A phenylalanine on a helix of the target sits amid several hydrophobic side chains of the starting binder. The target is a RelE/ParE family toxin from a type II toxin-antitoxin system of Levilactobacillus parabrevis, and the binder is a 75-residue minibinder.

Target sequence: MEFQYYDWEEFKRFLNSLPNKDATELTELIFKIQKVGFSFSAKQQWIKKLSQNLYEIRSRRANNIQRVVYFHVENHIFVISHGFTKKTNKIPLHEINKAKRRKVIYLTRKDLHND

Starting binder: EESSFEKLLYHFVSQLVNSMEDDSGKKSASKSLKVLVERVGSETIFKILQKIRSKSSNKKAVDLVKKRLEKIVKE

Folding the sequences together gives this model.
């Protein structure tokens, strides 16, 4: 798996907003998922499907719960939409909708670029 | 022209350097370096550390990470 970023500067700001240990844990998990791939990562419960072509990376350190939402583009290429800190038991609908909008925009741009 | 992987890697190594300024971060930095060496190899991390060192006002923290990386390579 190879992760690209819908908006790298936004994702960097998210990582910088976390306590250093929380950001380190999330970043290490992203590297592990890229190395071992989808099947093993799903077995470890590091990732979970949210909806059609929408997935989450699940990072937790103590009571701090980080989520990163991503989608598949083609082959081994995946795009991270964004990350957020989970404050409740459920992912807020606005975070899911943000990722869905970014997925549509990204895939539409890619199709036009591949004309 | 930095790939998305290189962007994350550079940011992560920068976070490790910053964590060396804090005693609570030093132990976890060694564990993180071991994982990173296995993923990308030590040469890549040394090159990134040199880049960070050239831009950083806190060269001592960079040198601490470099020394820990050297220990890991010898093991």
């Amino acid at each position: 798996m190879e992760f690209q970023y819908y908006d790298w500067e936004e994702f960097k700001r998210f990582l910088n907003s976390l306590p250093n240990k929380d950001a380190t844990e999330l970043t290490e998990l992203i590297f592990k998922i890229q190395k071992v791939g989808f099947s093993f990562s799903a077995k470890q419960q590091w990732i979970k499907k949210l909806s059609q072509n929408l997935y989450e990376i699940r990072s937790r350190r103590a009571n701090n719960i980080q989520r990163v939402v991503y989608f598949h583009v083609e082959n081994h290429i995946f795009v991270i939409s964004h990350g957020f800190t989970k404050k409740t038991n459920k992912i807020p609908l606005h975070e899911i909708n943000k990722a869905k909008r970014r997925k549509v925009i990204y895939l539409t741009r890619k199709d036009l670029h591949n004309d | 022209e930095e790939s998305s992987f290189e962007k994350l890697l550079y940011h992560f190594v920068s976070q490790l350097v910053n964590s060396m300024e804090d005693d609570s971060g030093k132990k976890s930095a060694s564990k993180s370096l071991k994982v990173l060496v296995e993923r990308v190899g030590s040469e890549t991390i040394f090159k990134i550390l040199q880049k960070i060192r050239s831009k950083s006002s806190n060269k001592k923290a960079v040198d601490l990470v470099k020394k820990r990386l050297e220990k890991i390579v010898k093991e």

That phenylalanine is Phe31, met by the binder's Phe5, Leu8, Leu9 and Phe12 from helix 1 and Leu36 from helix 2. Helix 1 also lies against the target's Trp8 and Thr27. All structures and binding effects here, however plausible, are computed and have not been measured. Each design is made from the working design, the best so far, and compared with it.

The first design makes the change S14K in helix 1, where the binder's Ser14 has no lasting contact with the target. With this change, predicted affinity climbs. Lys14 makes no lasting contact either, but hydrogen bonds appear from the binder's Gln15 and Ser19 to target Asn20, and from its Ser24 to target Lys21. Lysine favors a helix more than serine does, so it may help indirectly by steadying this stretch. S14K enters the working design.

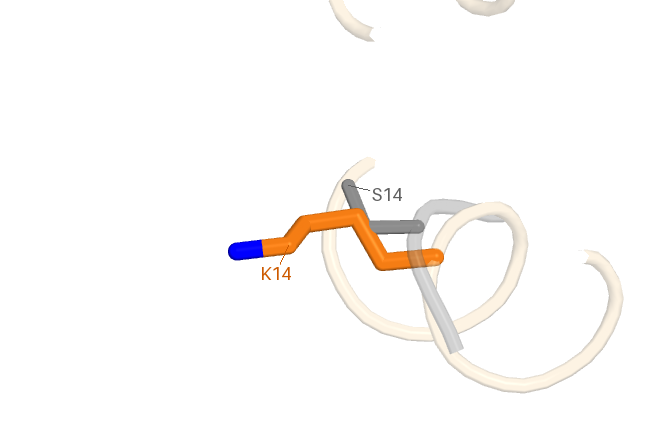
Position 14 in S14K, with the old side chain gray and the new one orange; target residues, blue in these close-ups, are too distant to be drawn here. Only one of the repeated predictions is pictured each time, with dashes for its possible hydrogen bonds; the text counts only contacts that most of the models share.

Q15G removes the neighboring side chain. The binder's Gln15 rests on target Ala23 and Thr27, hydrogen bonds to Thr27 and has a backbone hydrogen bond with Asn20. In the model, Q15G seems to diminish affinity greatly. Gly15 keeps no regular contact, and binder Ser24 lets go of target Lys21. Glycine probably leaves this surface uncovered and loosens the helix too. Gln15 stays.

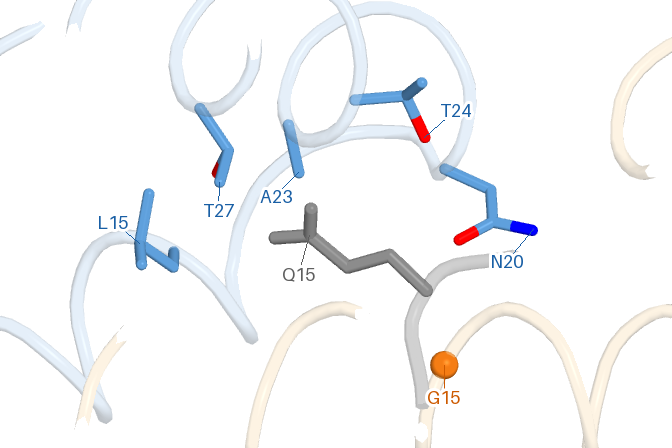
Q15G beside target Leu15, Asn20, Ala23, Thr24 and Thr27.

F5L, L9M and L16S come together in helix 1. The binder's Phe5 and Leu9 both lean on target Phe31, while its Leu16 only grazes Thr24. The trio is predicted to render the binder far less potent at binding the target. No reliable bound arrangement emerges, so there are no new contacts to read and no single change can be blamed. All three are dropped.

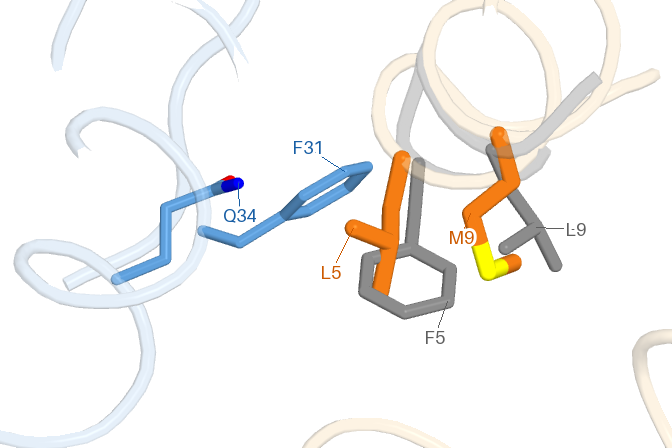
F5L and L9M near target Phe31 and Gln34.

Another design combines F5Y, L8V and G25D. The binder's Phe5 touches target Phe31, its Leu8 sits among Trp8, Thr27, Ile30 and Phe31, and its Gly25, in helix 2, brushes Lys21. The predicted effect on binding is strongly unfavorable. The model cannot place this binder with confidence. A shorter, helix-averse valine at the well-surrounded position 8 is a plausible cause, though this design cannot isolate it. The set is discarded.

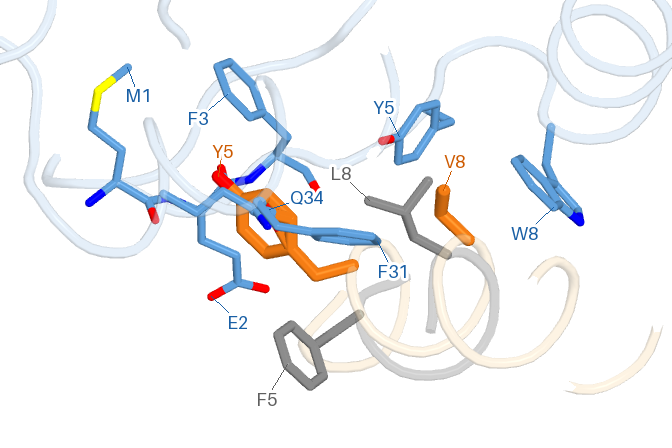
L8V and F5Y with target residues including Tyr5, Trp8, Phe31 and Gln34.

S19H replaces a helix 1 serine that hydrogen bonds to target Asn20. The likely effect, by prediction, is that binding gets much weaker. His19 still bonds to Asn20 and now presses against it, but the backbone hydrogen bond between binder Gln15 and Asn20 disappears. The ring may crowd a spot that suits a small polar group. Ser19 is retained.

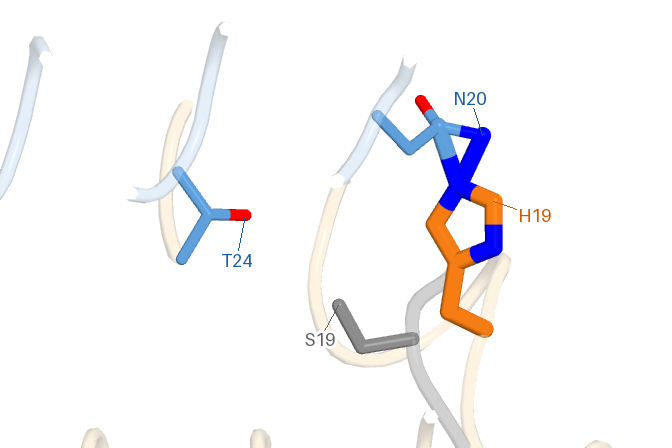
S19H next to target Asn20 and Thr24.

Q15F puts an aromatic ring in place of the binder glutamine that contacts target Asn20, Ala23 and Thr27. With Q15F in place, the target is predicted to be engaged better than by the working design. Phe15 spreads over target Leu15, Ala23, Thr24 and Thr27 and keeps the backbone bond with Asn20, which binder Asn18 now also reaches. The hydrogen bond to Thr27 goes, as do binder His11's contacts with Leu15 and Asn16. Covering this patch, rich in methyl groups, apparently outweighs those losses, which also fits the poor showing of glycine. Q15F joins S14K in the working design.

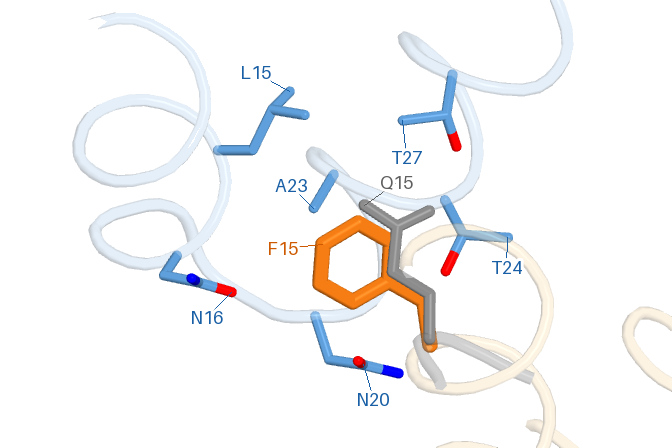
Q15F among target Leu15, Asn16, Asn20, Ala23, Thr24 and Thr27.

F5M alters only the binder's Phe5, which lies against target Phe31. Where this change is made, computed affinity slips. Met5 hardly reaches Phe31, suggesting that a flexible hydrophobic chain is a poor substitute for a broad ring here. The change is not kept.

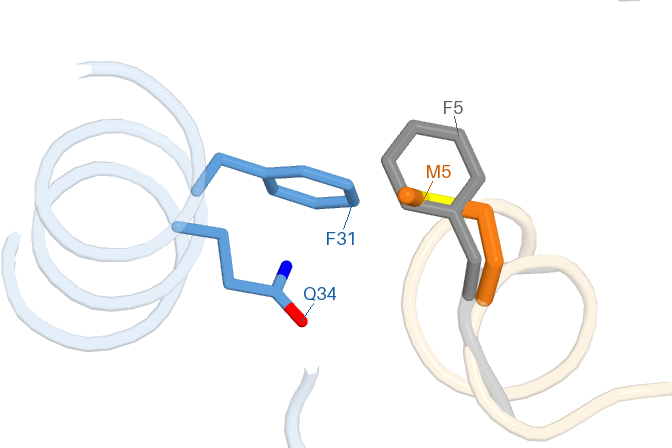
F5M beside target Phe31 and Gln34.

S4P falls at the start of helix 1, where the binder's Ser4 touches Tyr5 on a target strand. In the prediction, S4P seems to leave affinity intact. Pro4 meets both Gln4 and Tyr5 without evident benefit. Proline is often tolerated in a helix's first turn, which may explain why it costs nothing. The working design keeps Ser4.

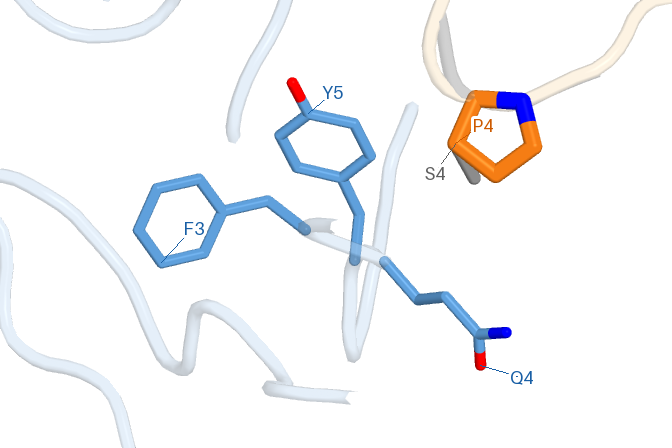
S4P against target Phe3, Gln4 and Tyr5.

L8F, F12L and S19R are made at once. The binder's Leu8 contacts target Trp8, Thr27, Ile30 and Phe31; its Phe12 contacts Thr27, Glu28 and Phe31; and its Ser19 bonds to Asn20. Together the changes render the binder far less potent at binding the target, as modelled. It docks differently, with Phe8 on target Tyr5 and Phe31, Leu12 on Phe31 alone, and Arg19 without a stable partner. Swapping the large and medium side chains may spoil the fit, but Arg19 could contribute too. None is carried forward.

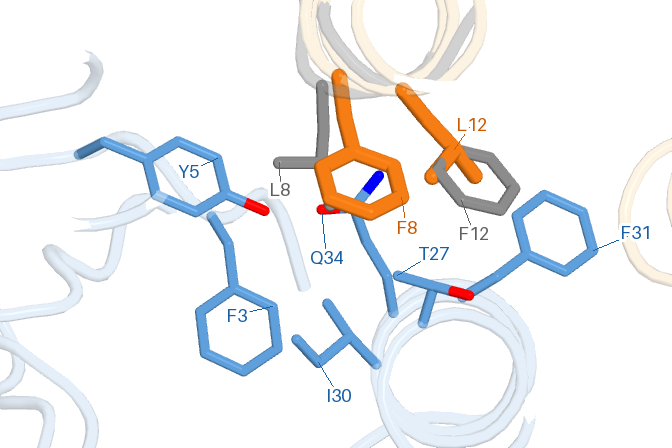
L8F and F12L, with the old binder laid onto the new pose, near target Tyr5, Thr27, Ile30 and Phe31.

K7R, L9M and F12T also lie in helix 1. The binder's Lys7 rests on target Trp8, its Leu9 on Phe31, and its Phe12 across Thr27, Glu28 and Phe31. The computed effect on binding is very unfavorable. Arg7 and Met9 keep their partners, while Thr12 hydrogen bonds to Thr27 and touches Phe31 but misses Glu28. The binder's Phe15 and Asn18 lose their bonds with target Asn20. Loss of the ring is the natural suspect, although the changes are not separated. The working design stands.

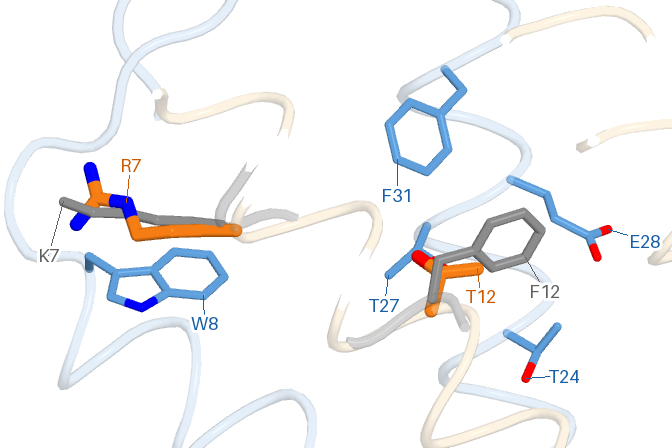
F12T and K7R with target Trp8, Thr24, Thr27, Glu28 and Phe31.

F12G, on its own, strips away the binder ring that spans target Thr27, Glu28 and Phe31. The expected effect is that binding gets much weaker. Gly12 only skims Thr27. Binder Val35 now meets target Glu28 and Lys32, while the binder's Phe15, Asn18 and Ser19 all lose their hydrogen bonds with Asn20. Phe12 therefore seems to both fill the center and hold the helix in position for contacts farther along. It stays.

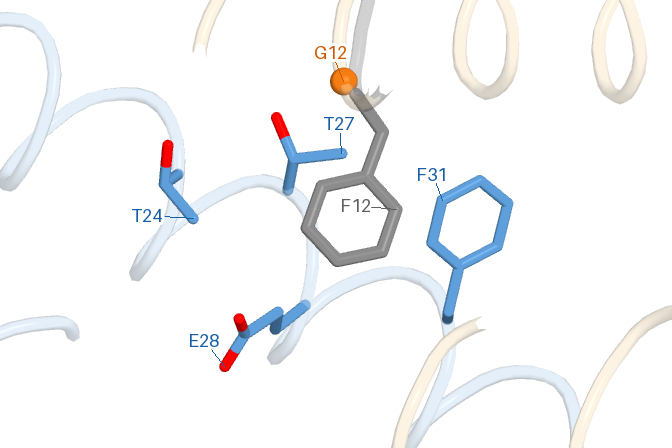
F12G facing target Thr24, Thr27, Glu28 and Phe31.

F5N makes the binder's position 5 polar, replacing the ring that touches target Phe31. With F5N in place, the target is engaged worse than by the working design, according to the model. Asn5 hydrogen bonds to target Gln34 and leaves Phe31. As with methionine, weakened contact with Phe31 is the probable cost, and an exposed hydrogen bond does not appear to repay it. Phe5 remains.

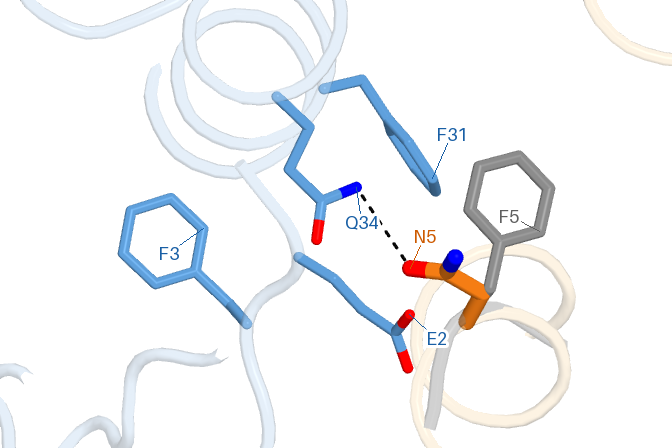
F5N near target Glu2, Phe3, Phe31 and Gln34.

G25D is now made alone, at the helix 2 glycine that brushes target Lys21. Here the binder's predicted affinity is preserved. Asp25 forms a salt bridge with Lys21, but binder Ser24 loses its hydrogen bond to that lysine, so one polar interaction may simply replace another. The change is not adopted from this design.

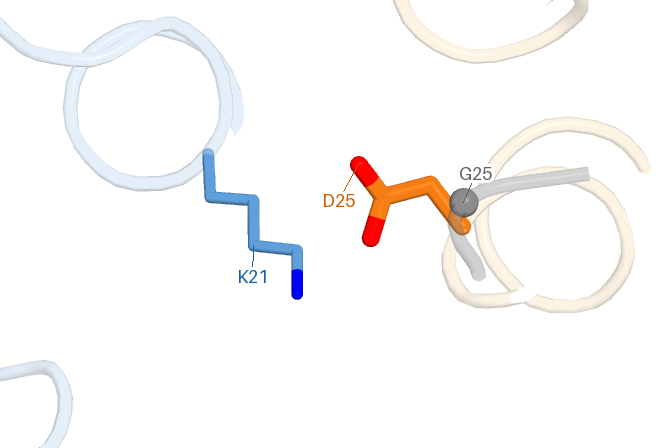
G25D beside target Lys21.

S3T, H11E and G25D make up the next design. The binder's Ser3 is in a loop with no regular target contact, its His11 lies against target Trp8 and Lys12, and its Gly25 is just within reach of Lys21. The combination seems to enhance modelled affinity. Thr3 stays off the target, and Asp25 again takes over Lys21 from Ser24. Glu11 keeps the histidine's contacts and hydrogen bonds to target Asn16, which binder Lys14 and Phe15 now also reach. Since G25D alone makes little difference, these Asn16 contacts and an acid near Lys12 offer an explanation, but H11E is never isolated. All three enter the working design.

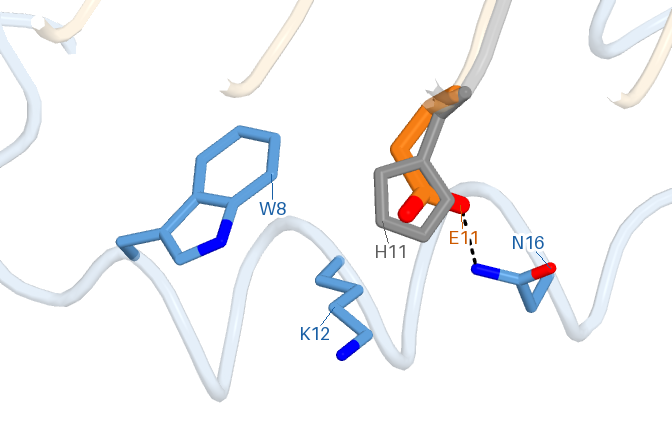
H11E with target Trp8, Lys12 and Asn16.

L9A shortens a helix 1 leucine that leans on target Phe31. The change is predicted to render the binder less potent at binding the target. Ala9 scarcely meets Phe31, and binder Arg39 loses its hold on the Phe31 backbone and on Lys35. The binder's Phe5 and Leu36 pick up contacts, evidently too little to replace the leucine's bulk. Leu9 is kept.

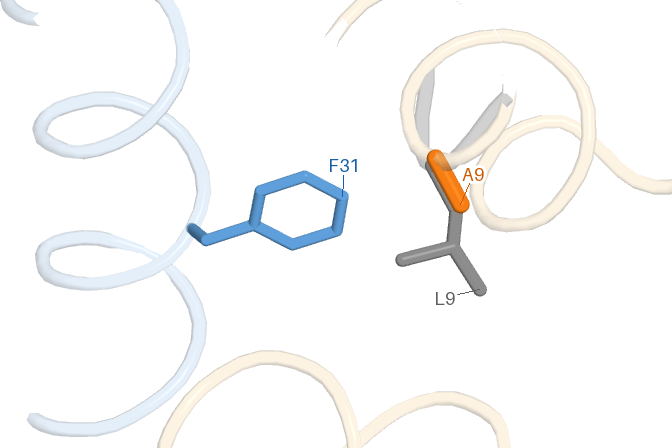
L9A next to target Phe31.

S57K changes a binder loop serine that has no persistent contact with the target. Its computed effect on binding is essentially null. Lys57 also stays clear of the target, which probably explains the indifference. The working design is unchanged.

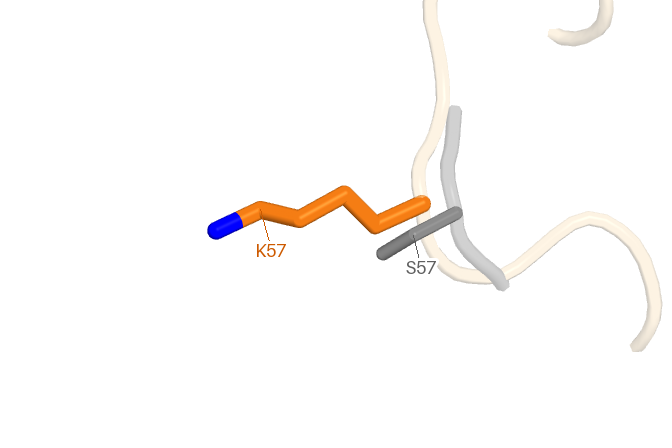
S57K, with no target residue close enough to be drawn.

The best design overall carries S3T, H11E, S14K, Q15F and G25D. It is predicted to bind far better than the starting binder, and its interface is modelled with confidence.

Final binder: EETSFEKLLYEFVKFLVNSMEDDSDKKSASKSLKVLVERVGSETIFKILQKIRSKSSNKKAVDLVKKRLEKIVKE

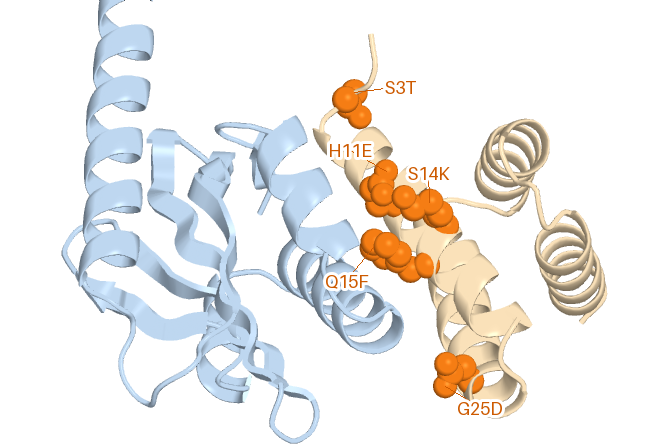
The whole final complex, with the target pale blue, the binder pale orange and the side chains that differ from the start shown as orange spheres.

The predictions favor a helix that surrounds target Phe31 with substantial hydrophobic side chains: phenylalanine at binder positions 5 and 12, and leucine at 9. Leucine at 8 reaches across to target Trp8, though it is only ever changed alongside other residues. Another phenylalanine, at binder position 15, suits the patch around target Leu15, Ala23 and Thr24.

At the polar edge, the models prefer a small serine at binder position 19 facing target Asn20, and lysine at 14, perhaps as helix support. Glutamate at 11 near target Lys12 and Asn16 belongs to a favorable combination, while aspartate at 25 pairs with target Lys21 without a predicted gain of its own. They disfavor glycine at binder positions 12 and 15, alanine at 9, bulk at 19, and giving up the ring at 5 for a flexible chain or a hydrogen bond.